# Substitutions in a minibinder against an archaeal DUF2190 family protein

The target is an archaeal DUF2190 family protein: MAATKGDLARSTGIEIRSLAVAAAKTITAGDGVEADASGNVQPGTTTGDVNKGLYIAVETVDNSAGSAGDKTVRVASGNTYVYAEAGATIVVGHSVKLADDATCVPSASAPDTKTLGRYVCHENEDVTPTDAVDGDVIVVRLGL

The starting minibinder is: DIILRRLERLARYLVKKRDLELLRRVIIIGRHIFFALAAAGAKDSPEGQAYFNFIRKNRQERNRLRSQ

In silico complex, binder last:
Amino acid sequence: MAATKGDLARSTGIEIRSLAVAAAKTITAGDGVEADASGNVQPGTTTGDVNKGLYIAVETVDNSAGSAGDKTVRVASGNTYVYAEAGATIVVGHSVKLADDATCVPSASAPDTKTLGRYVCHENEDVTPTDAVDGDVIVVRLGL
Amino acid sequence: DIILRRLERLARYLVKKRDLELLRRVIIIGRHIFFALAAAGAKDSPEGQAYFNFIRKNRQERNRLRSQ
């Protein structure tokens, strides 16, 4: 059974928050999202910063016609396991950060402020993960 | 813009043919153009946003086709 991006991949460590959506933005389930300086979230980019907040959206919310905070979006946070999308090759065991299209790409080998979490496995894998390729639906464990 | 219209036409064709591998490659081309625009400071320009939307739309289409 194919996984849906933004769904929870495990029953452990679940932490979901509701956050205000930035003006004129659409958030799609499974997007990486980043908080801006005002705490409103938008599709994630390479400038995403864990100190302001990095998350994966668990639902789709369209605030394209709205002002900041007119809509909220539910996001996975903490150490939640969530289905997301690979935007590059990701080697088993590597950490991920956000690309400018809100997908997950490999981060630096040492954790830094851009580290969203860890690549766990492909959508259907559980025990013996293999490397992700661009476009795969993957399990990410959020957090350092 | 001329490049984007050609990519959009190709992506629509590949969706109809359910050619997931070529669609993935077309999406990658769009992403690289978007990343070049972003590096030039044009991420929020009309052109940058058009490529951003192209990428998001077609990744959603590919994911939908994968799950059928």

All structures and outcomes here are predictions rather than measurements, and real binding may differ.

## Round 1

Changing binder Arg59 to Leu is predicted to destabilize the complex relative to the starting design. From helix 3, the arginine lies against target Glu85 and forms a salt bridge with it. The variant cannot be placed reliably, but leucine has no charge to offer a carboxylate, which probably explains the loss.

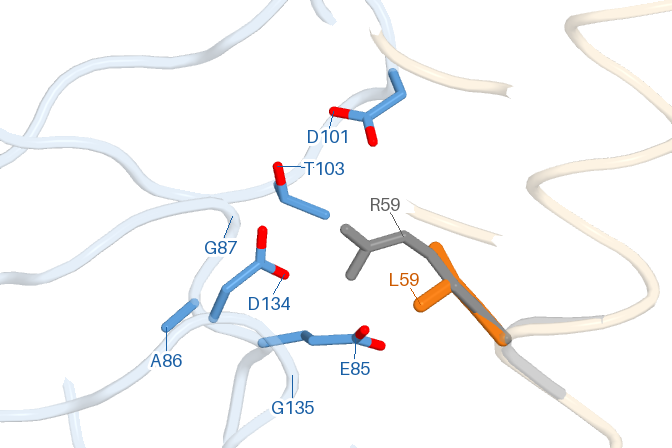
Arg59 to Leu, overlaid on the earlier pose near target Glu85 and Asp101, with the old side chain gray, the new one orange and target residues blue. These views use one predicted model apiece and draw its polar contacts as dashes; the text follows the consensus of the predictions, so the two can differ.

## Round 2

Phe35 to Met, Gln60 to Arg and Arg66 to Asn together give a poorer predicted binder. Originally, Phe35 rests on target Ala99 and Asp101, Gln60 hydrogen-bonds to target Thr28, and Arg66 pairs with target Glu123. The new arrangement is uncertain, and any of these substitutions could be responsible.

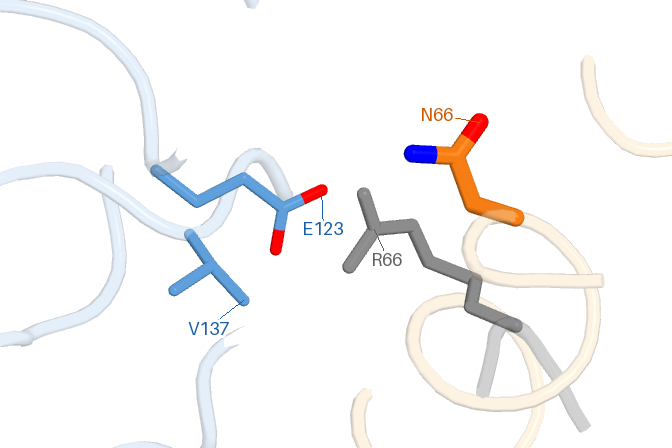
Arg66 to Asn, beside target Glu123 and Val137.

## Round 3

With Phe35 to Tyr, Arg56 to Met and Arg66 to Lys in the binder, predicted affinity falls. Arg56 hydrogen-bonds to the target's Thr26 backbone and Thr28, and pairs with its Asp31. Methionine removes that charge, tyrosine adds a hydroxyl, and lysine shortens the reach toward target Glu123. Their effects cannot be separated.

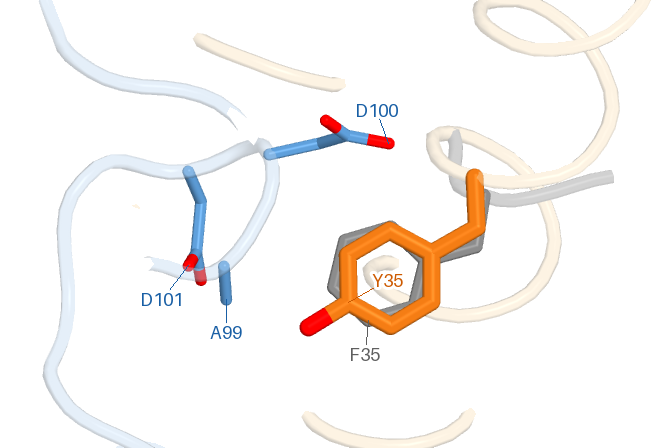
Phe35 to Tyr, beside target Ala99, Asp100 and Asp101.

## Round 4

Computed binding goes down with binder Arg66 to Ile alone. This arginine, near the end of helix 3, lies across target Val137 and bridges to target Glu123. Isoleucine might suit the valine but cannot pair with the acid, so the salt bridge is the likely loss.

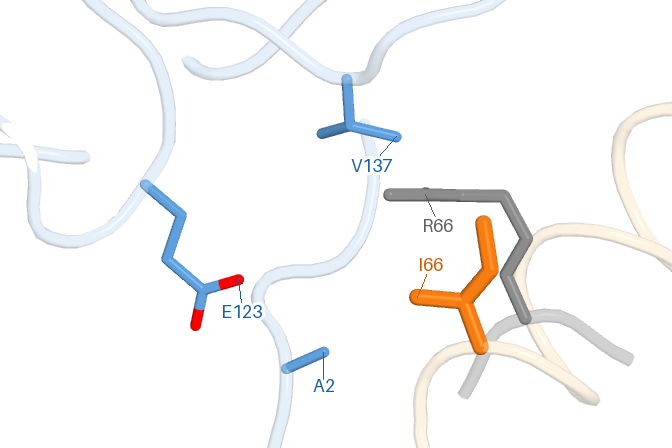
Arg66 to Ile, with target Ala2, Glu123 and Val137.

## Round 5

The binder takes Phe35 to Tyr, Phe52 to His and Ile55 to Leu, and the modelled interface deteriorates. Both phenylalanines lean on target Asp101, which Ile55 only grazes, and Phe52 also meets target Pro43. Both rings become more polar, but without a dependable pose the cause stays open.

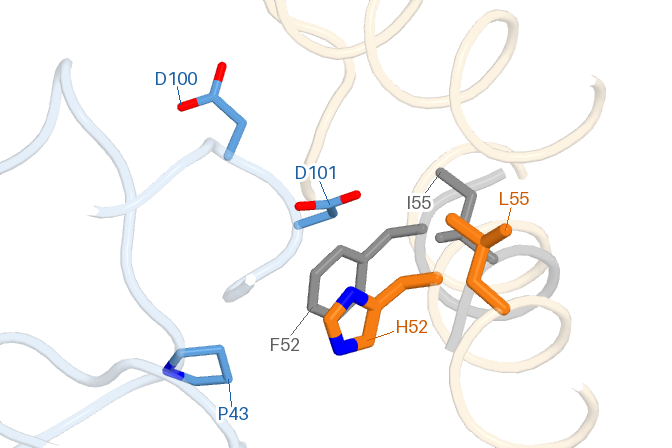
Phe52 to His and Ile55 to Leu, near target Pro43, Asp100 and Asp101.

## Round 6

Ile28 to Phe, Ile55 to His and Arg62 to Asn make a poorer predicted binder. Ile28 touches target Asp134, while Arg62 hydrogen-bonds to the backbone of target Gly135. Asparagine may be too short for that bond, although the other substitutions could matter as much.

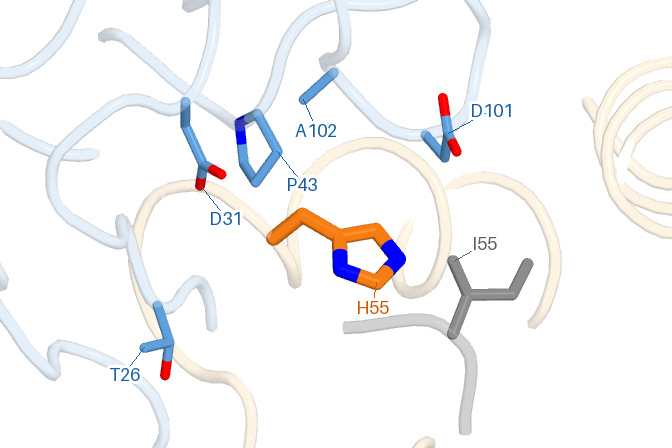
Ile55 to His, overlaid on the earlier pose near target Asp31, Pro43 and Asp101.

## Round 7

Predicted affinity falls when the binder carries Ile28 to Leu, Arg59 to Gly and Arg66 to Lys. Glycine gives up the salt bridge to target Glu85 and tends to loosen helices. That fits round 1, though its effect is not isolated. The starting design remains the running best.

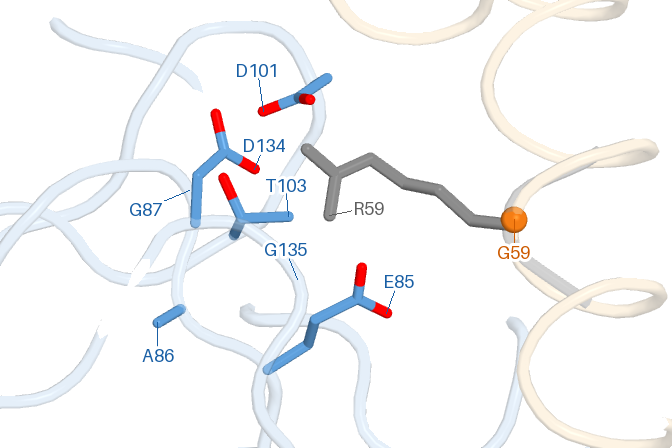
Arg59 to Gly, overlaid on the earlier pose near target Glu85 and Asp101.

## Round 8

On its own, binder Ile28 to Phe is predicted to stabilize the complex and is carried forward. This helix 2 position sits against target Asp134 before and after. Elsewhere, binder Phe52 loses its packing against target Pro43, as does binder Gln60 against target Thr28. The ring may offer more surface, but these contacts do not clearly explain the gain.

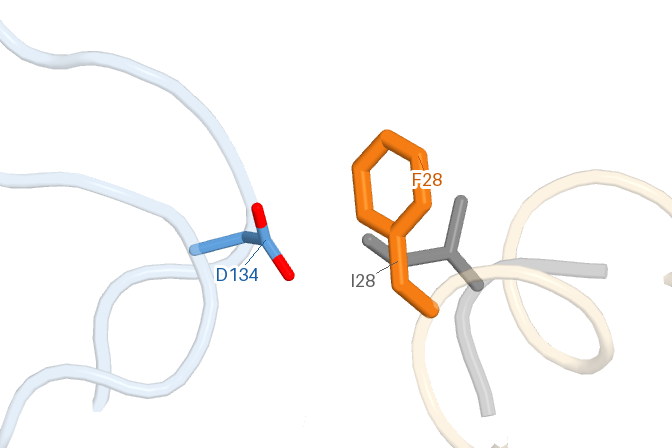
Ile28 to Phe, beside target Asp134.

## Round 9

Binder substitutions Asp19 to Asn, Arg25 to Pro and Arg62 to Gln send computed binding far below the new running best. Only Arg62 has a persistent target contact, to the Gly135 backbone. Losing it may hurt, and proline could also distort helix 2 without touching the target.

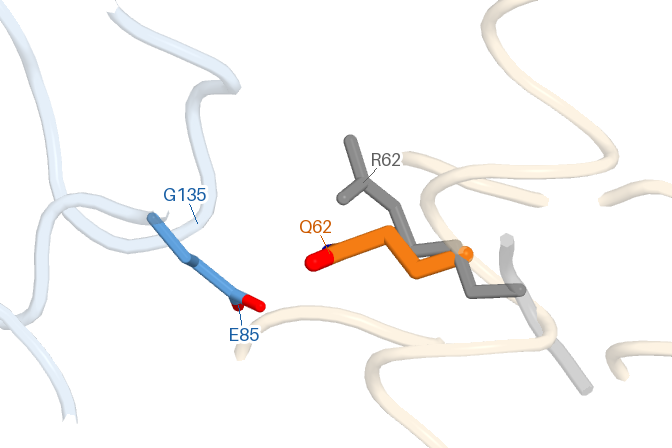
Arg62 to Gln, near target Glu85 and Gly135.

## Round 10

The modelled interface deteriorates sharply with binder Arg31 to Asn, Phe34 to Val and Arg56 to Thr. In the running best, Arg31 forms salt bridges with target Glu85, Asp101 and Asp134, while Phe34 covers target Asp100 and Asp101. Withdrawing charge and bulk from this acidic patch plausibly contributes, though the share of position 56 is unknown.

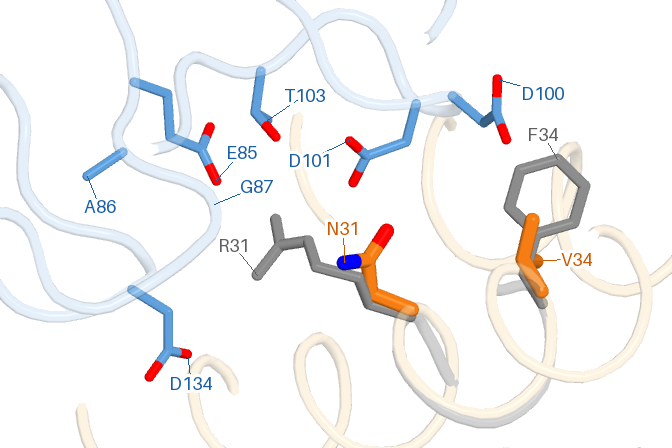
Arg31 to Asn and Phe34 to Val, overlaid on the earlier pose near target Glu85, Asp100, Asp101 and Asp134.

## Round 11

Phe34 to Met, Arg59 to Tyr and Arg66 to Phe yield a much poorer predicted binder. Despite sitting near target Lys5, Arg59 pairs with target Asp31 and Glu85. Arg66 holds the target's Glu123 and Ala3 backbone. Neutral rings cannot replace those salt bridges, a likely cost given rounds 1 and 4.

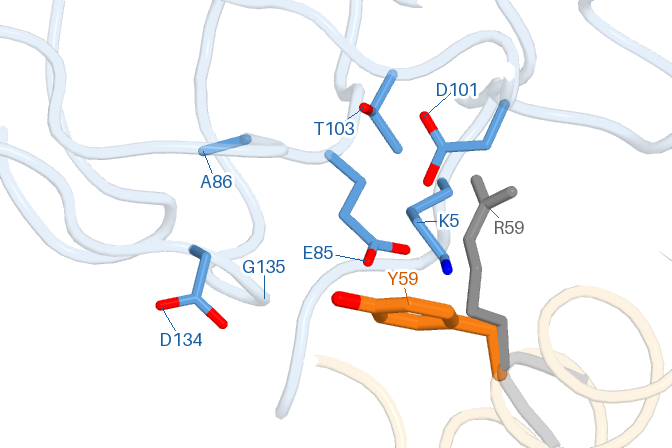
Arg59 to Tyr, overlaid on the earlier pose near target Lys5, Glu85 and Asp101.

## Round 12

Predicted affinity falls steeply with binder Lys43 to Asn. The lysine reaches from a loop to lie against target Asp100 and pair with it. Asparagine is shorter and neutral, so this lone substitution suggests that the ion pair is an important anchor.

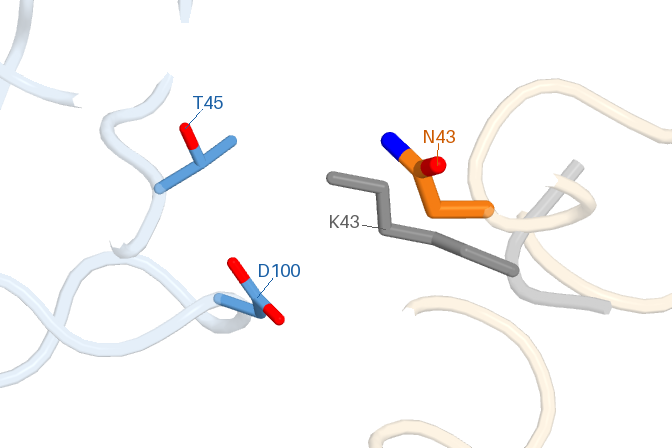
Lys43 to Asn, near target Thr45 and Asp100.

## Round 13

Together, binder Arg24 to Ser, Arg31 to His and Asn63 to Leu are predicted to destabilize the complex greatly. Both arginines form salt bridges with target Asp134, and Asn63 touches target Lys5. The variant's geometry is unresolved, but serine and a mostly neutral histidine would probably leave that acid poorly compensated.

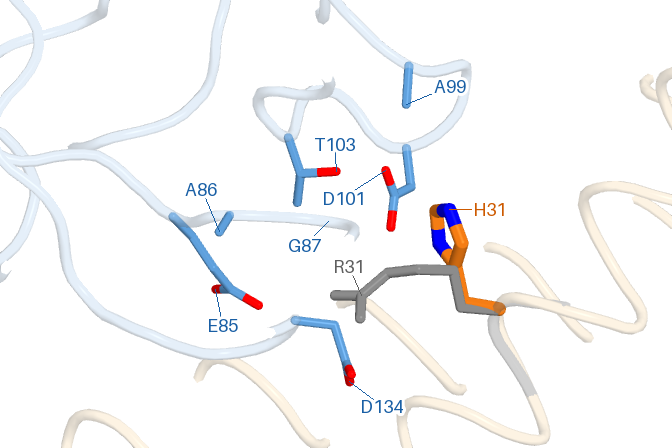
Arg31 to His, overlaid on the earlier pose near target Glu85, Asp101 and Asp134.

## Round 14

With Phe28 to Leu, Arg31 to Thr and Arg66 to Met in the binder, computed binding goes down markedly. Leucine trims the side chain facing target Asp134, and the other substitutions remove the arginines serving the target's acidic patch and Glu123. Lost charge pairing is again a reasonable inference.

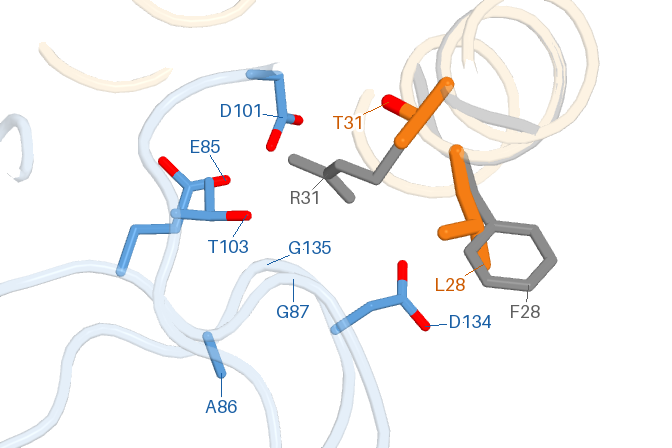
Arg31 to Thr and Phe28 to Leu, overlaid on the earlier pose near target Glu85, Asp101 and Asp134.

## Round 15

Arg24 to Ala, Phe28 to Ile and Arg56 to Gln produce a far poorer predicted binder. Arg24, on helix 2, engages both the backbone and carboxylate of target Asp134, which alanine cannot do. That may matter, but the packing at 28 and the charge facing target Asp31 change at the same time.

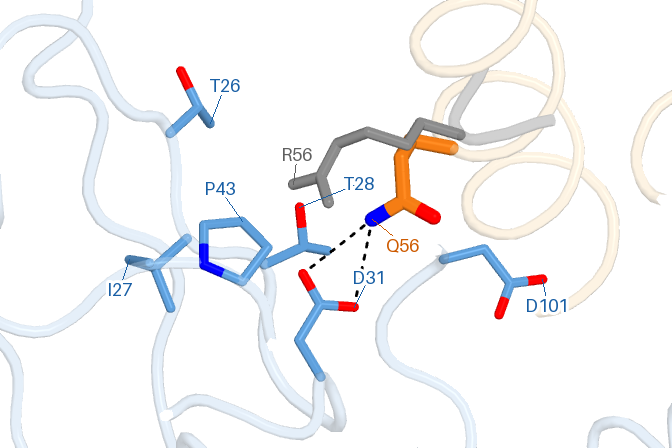
Arg56 to Gln, near target Thr26, Thr28 and Asp31.

## Round 16

Binder Phe34 to Tyr, Phe35 to Arg and Arg62 to Tyr make the modelled interface deteriorate severely. The phenylalanines cover the target from Ala99 to Asp101, and Arg62 reaches its Gly135 backbone. No trustworthy pose identifies the cause, but placing arginine near acids does not guarantee a gain.

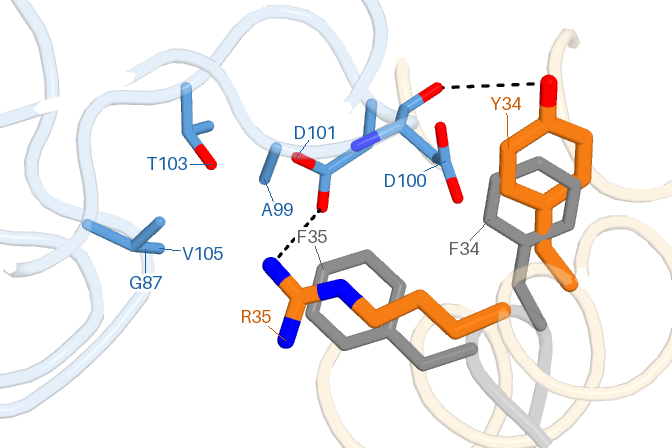
Phe35 to Arg and Phe34 to Tyr, near target Ala99, Asp100 and Asp101.

## Round 17

With binder Phe28 to Ile, Leu37 to Lys and Arg56 to Gln, predicted affinity rises greatly, and all three enter the running best. Ile28 still touches target Asp134. Gln56 trades the arginine's contacts with target Thr26, Thr28 and Asp31 for a hydrogen bond to the target's Asp101 backbone. Binder Arg31 shifts its packing from target Asp101 to Asp134.

Position 37, on helix 2, makes no lasting target contact with either side chain, though lysine may complement the acidic surface from a distance. This design differs from round 15 only in keeping Arg24 and gaining Lys37, so one or both account for the contrast.

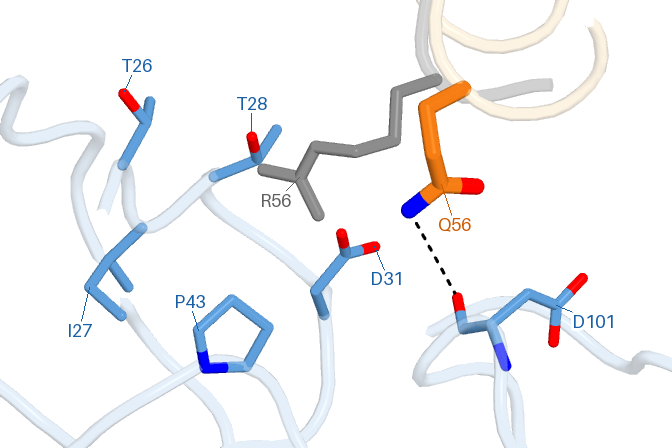
Arg56 to Gln, with target Thr26, Thr28, Asp31 and Asp101.

## Round 18

Ile28 to Val, Phe52 to His and Asn63 to Asp give a better predicted binder, and all are kept. Val28 and His52 preserve the packing against target Asp134 and Asp101, respectively. Asp63 gains a salt bridge to target Lys5, and binder Arg62 gains one to target Glu85. Each also sits near a like charge, but the attractions may outweigh this. No single substitution can take the credit.

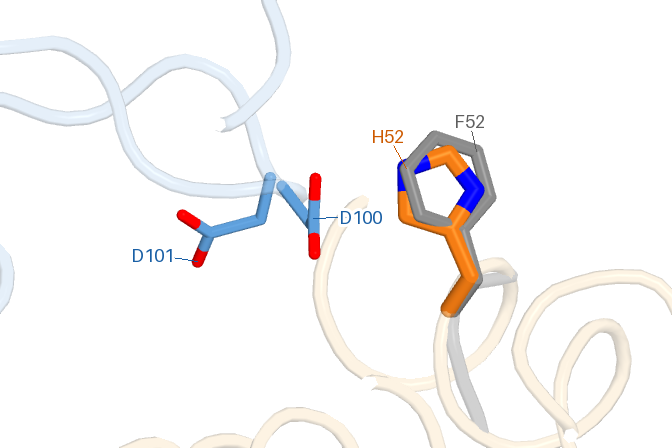
Phe52 to His, beside target Asp100 and Asp101.

## What the predictions favor

The best design, from round 18, is a far better predicted binder than the start and has a confidently modelled interface. It carries Ile28 to Val, Leu37 to Lys, Phe52 to His, Arg56 to Gln and Asn63 to Asp.

Its sequence is: DIILRRLERLARYLVKKRDLELLRRVIVIGRHIFFAKAAAGAKDSPEGQAYHNFIQKNRQERDRLRSQ

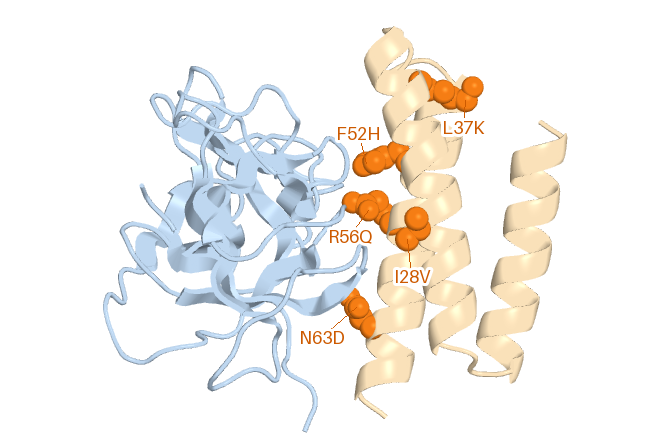
The final complex, with the target pale blue, the binder pale orange and side chains that differ from the start as orange spheres.

The predictions favor long, positive side chains facing the target's acids: binder Arg31 at Glu85, Asp101 and Asp134, binder Lys43 at Asp100, binder Arg59 at Asp31 and Glu85, and binder Arg66 at Glu123. Single substitutions support the last three most directly. Binder Arg24 holds the target's Asp134 backbone, while binder Arg62 and Asp63 complement target Glu85 and Lys5.

For packing, the favored binder keeps Phe34, Phe35 and a ring at 52 against the target's Ala99 to Asp101 stretch. Position 28 takes a hydrophobic residue whose best size seems to depend on context, and position 56 need not be charged. The predictions argue against neutral replacements for the anchoring arginines and lysine and, less certainly, against replacing the helix 2 phenylalanines or putting proline or glycine inside the interface helices.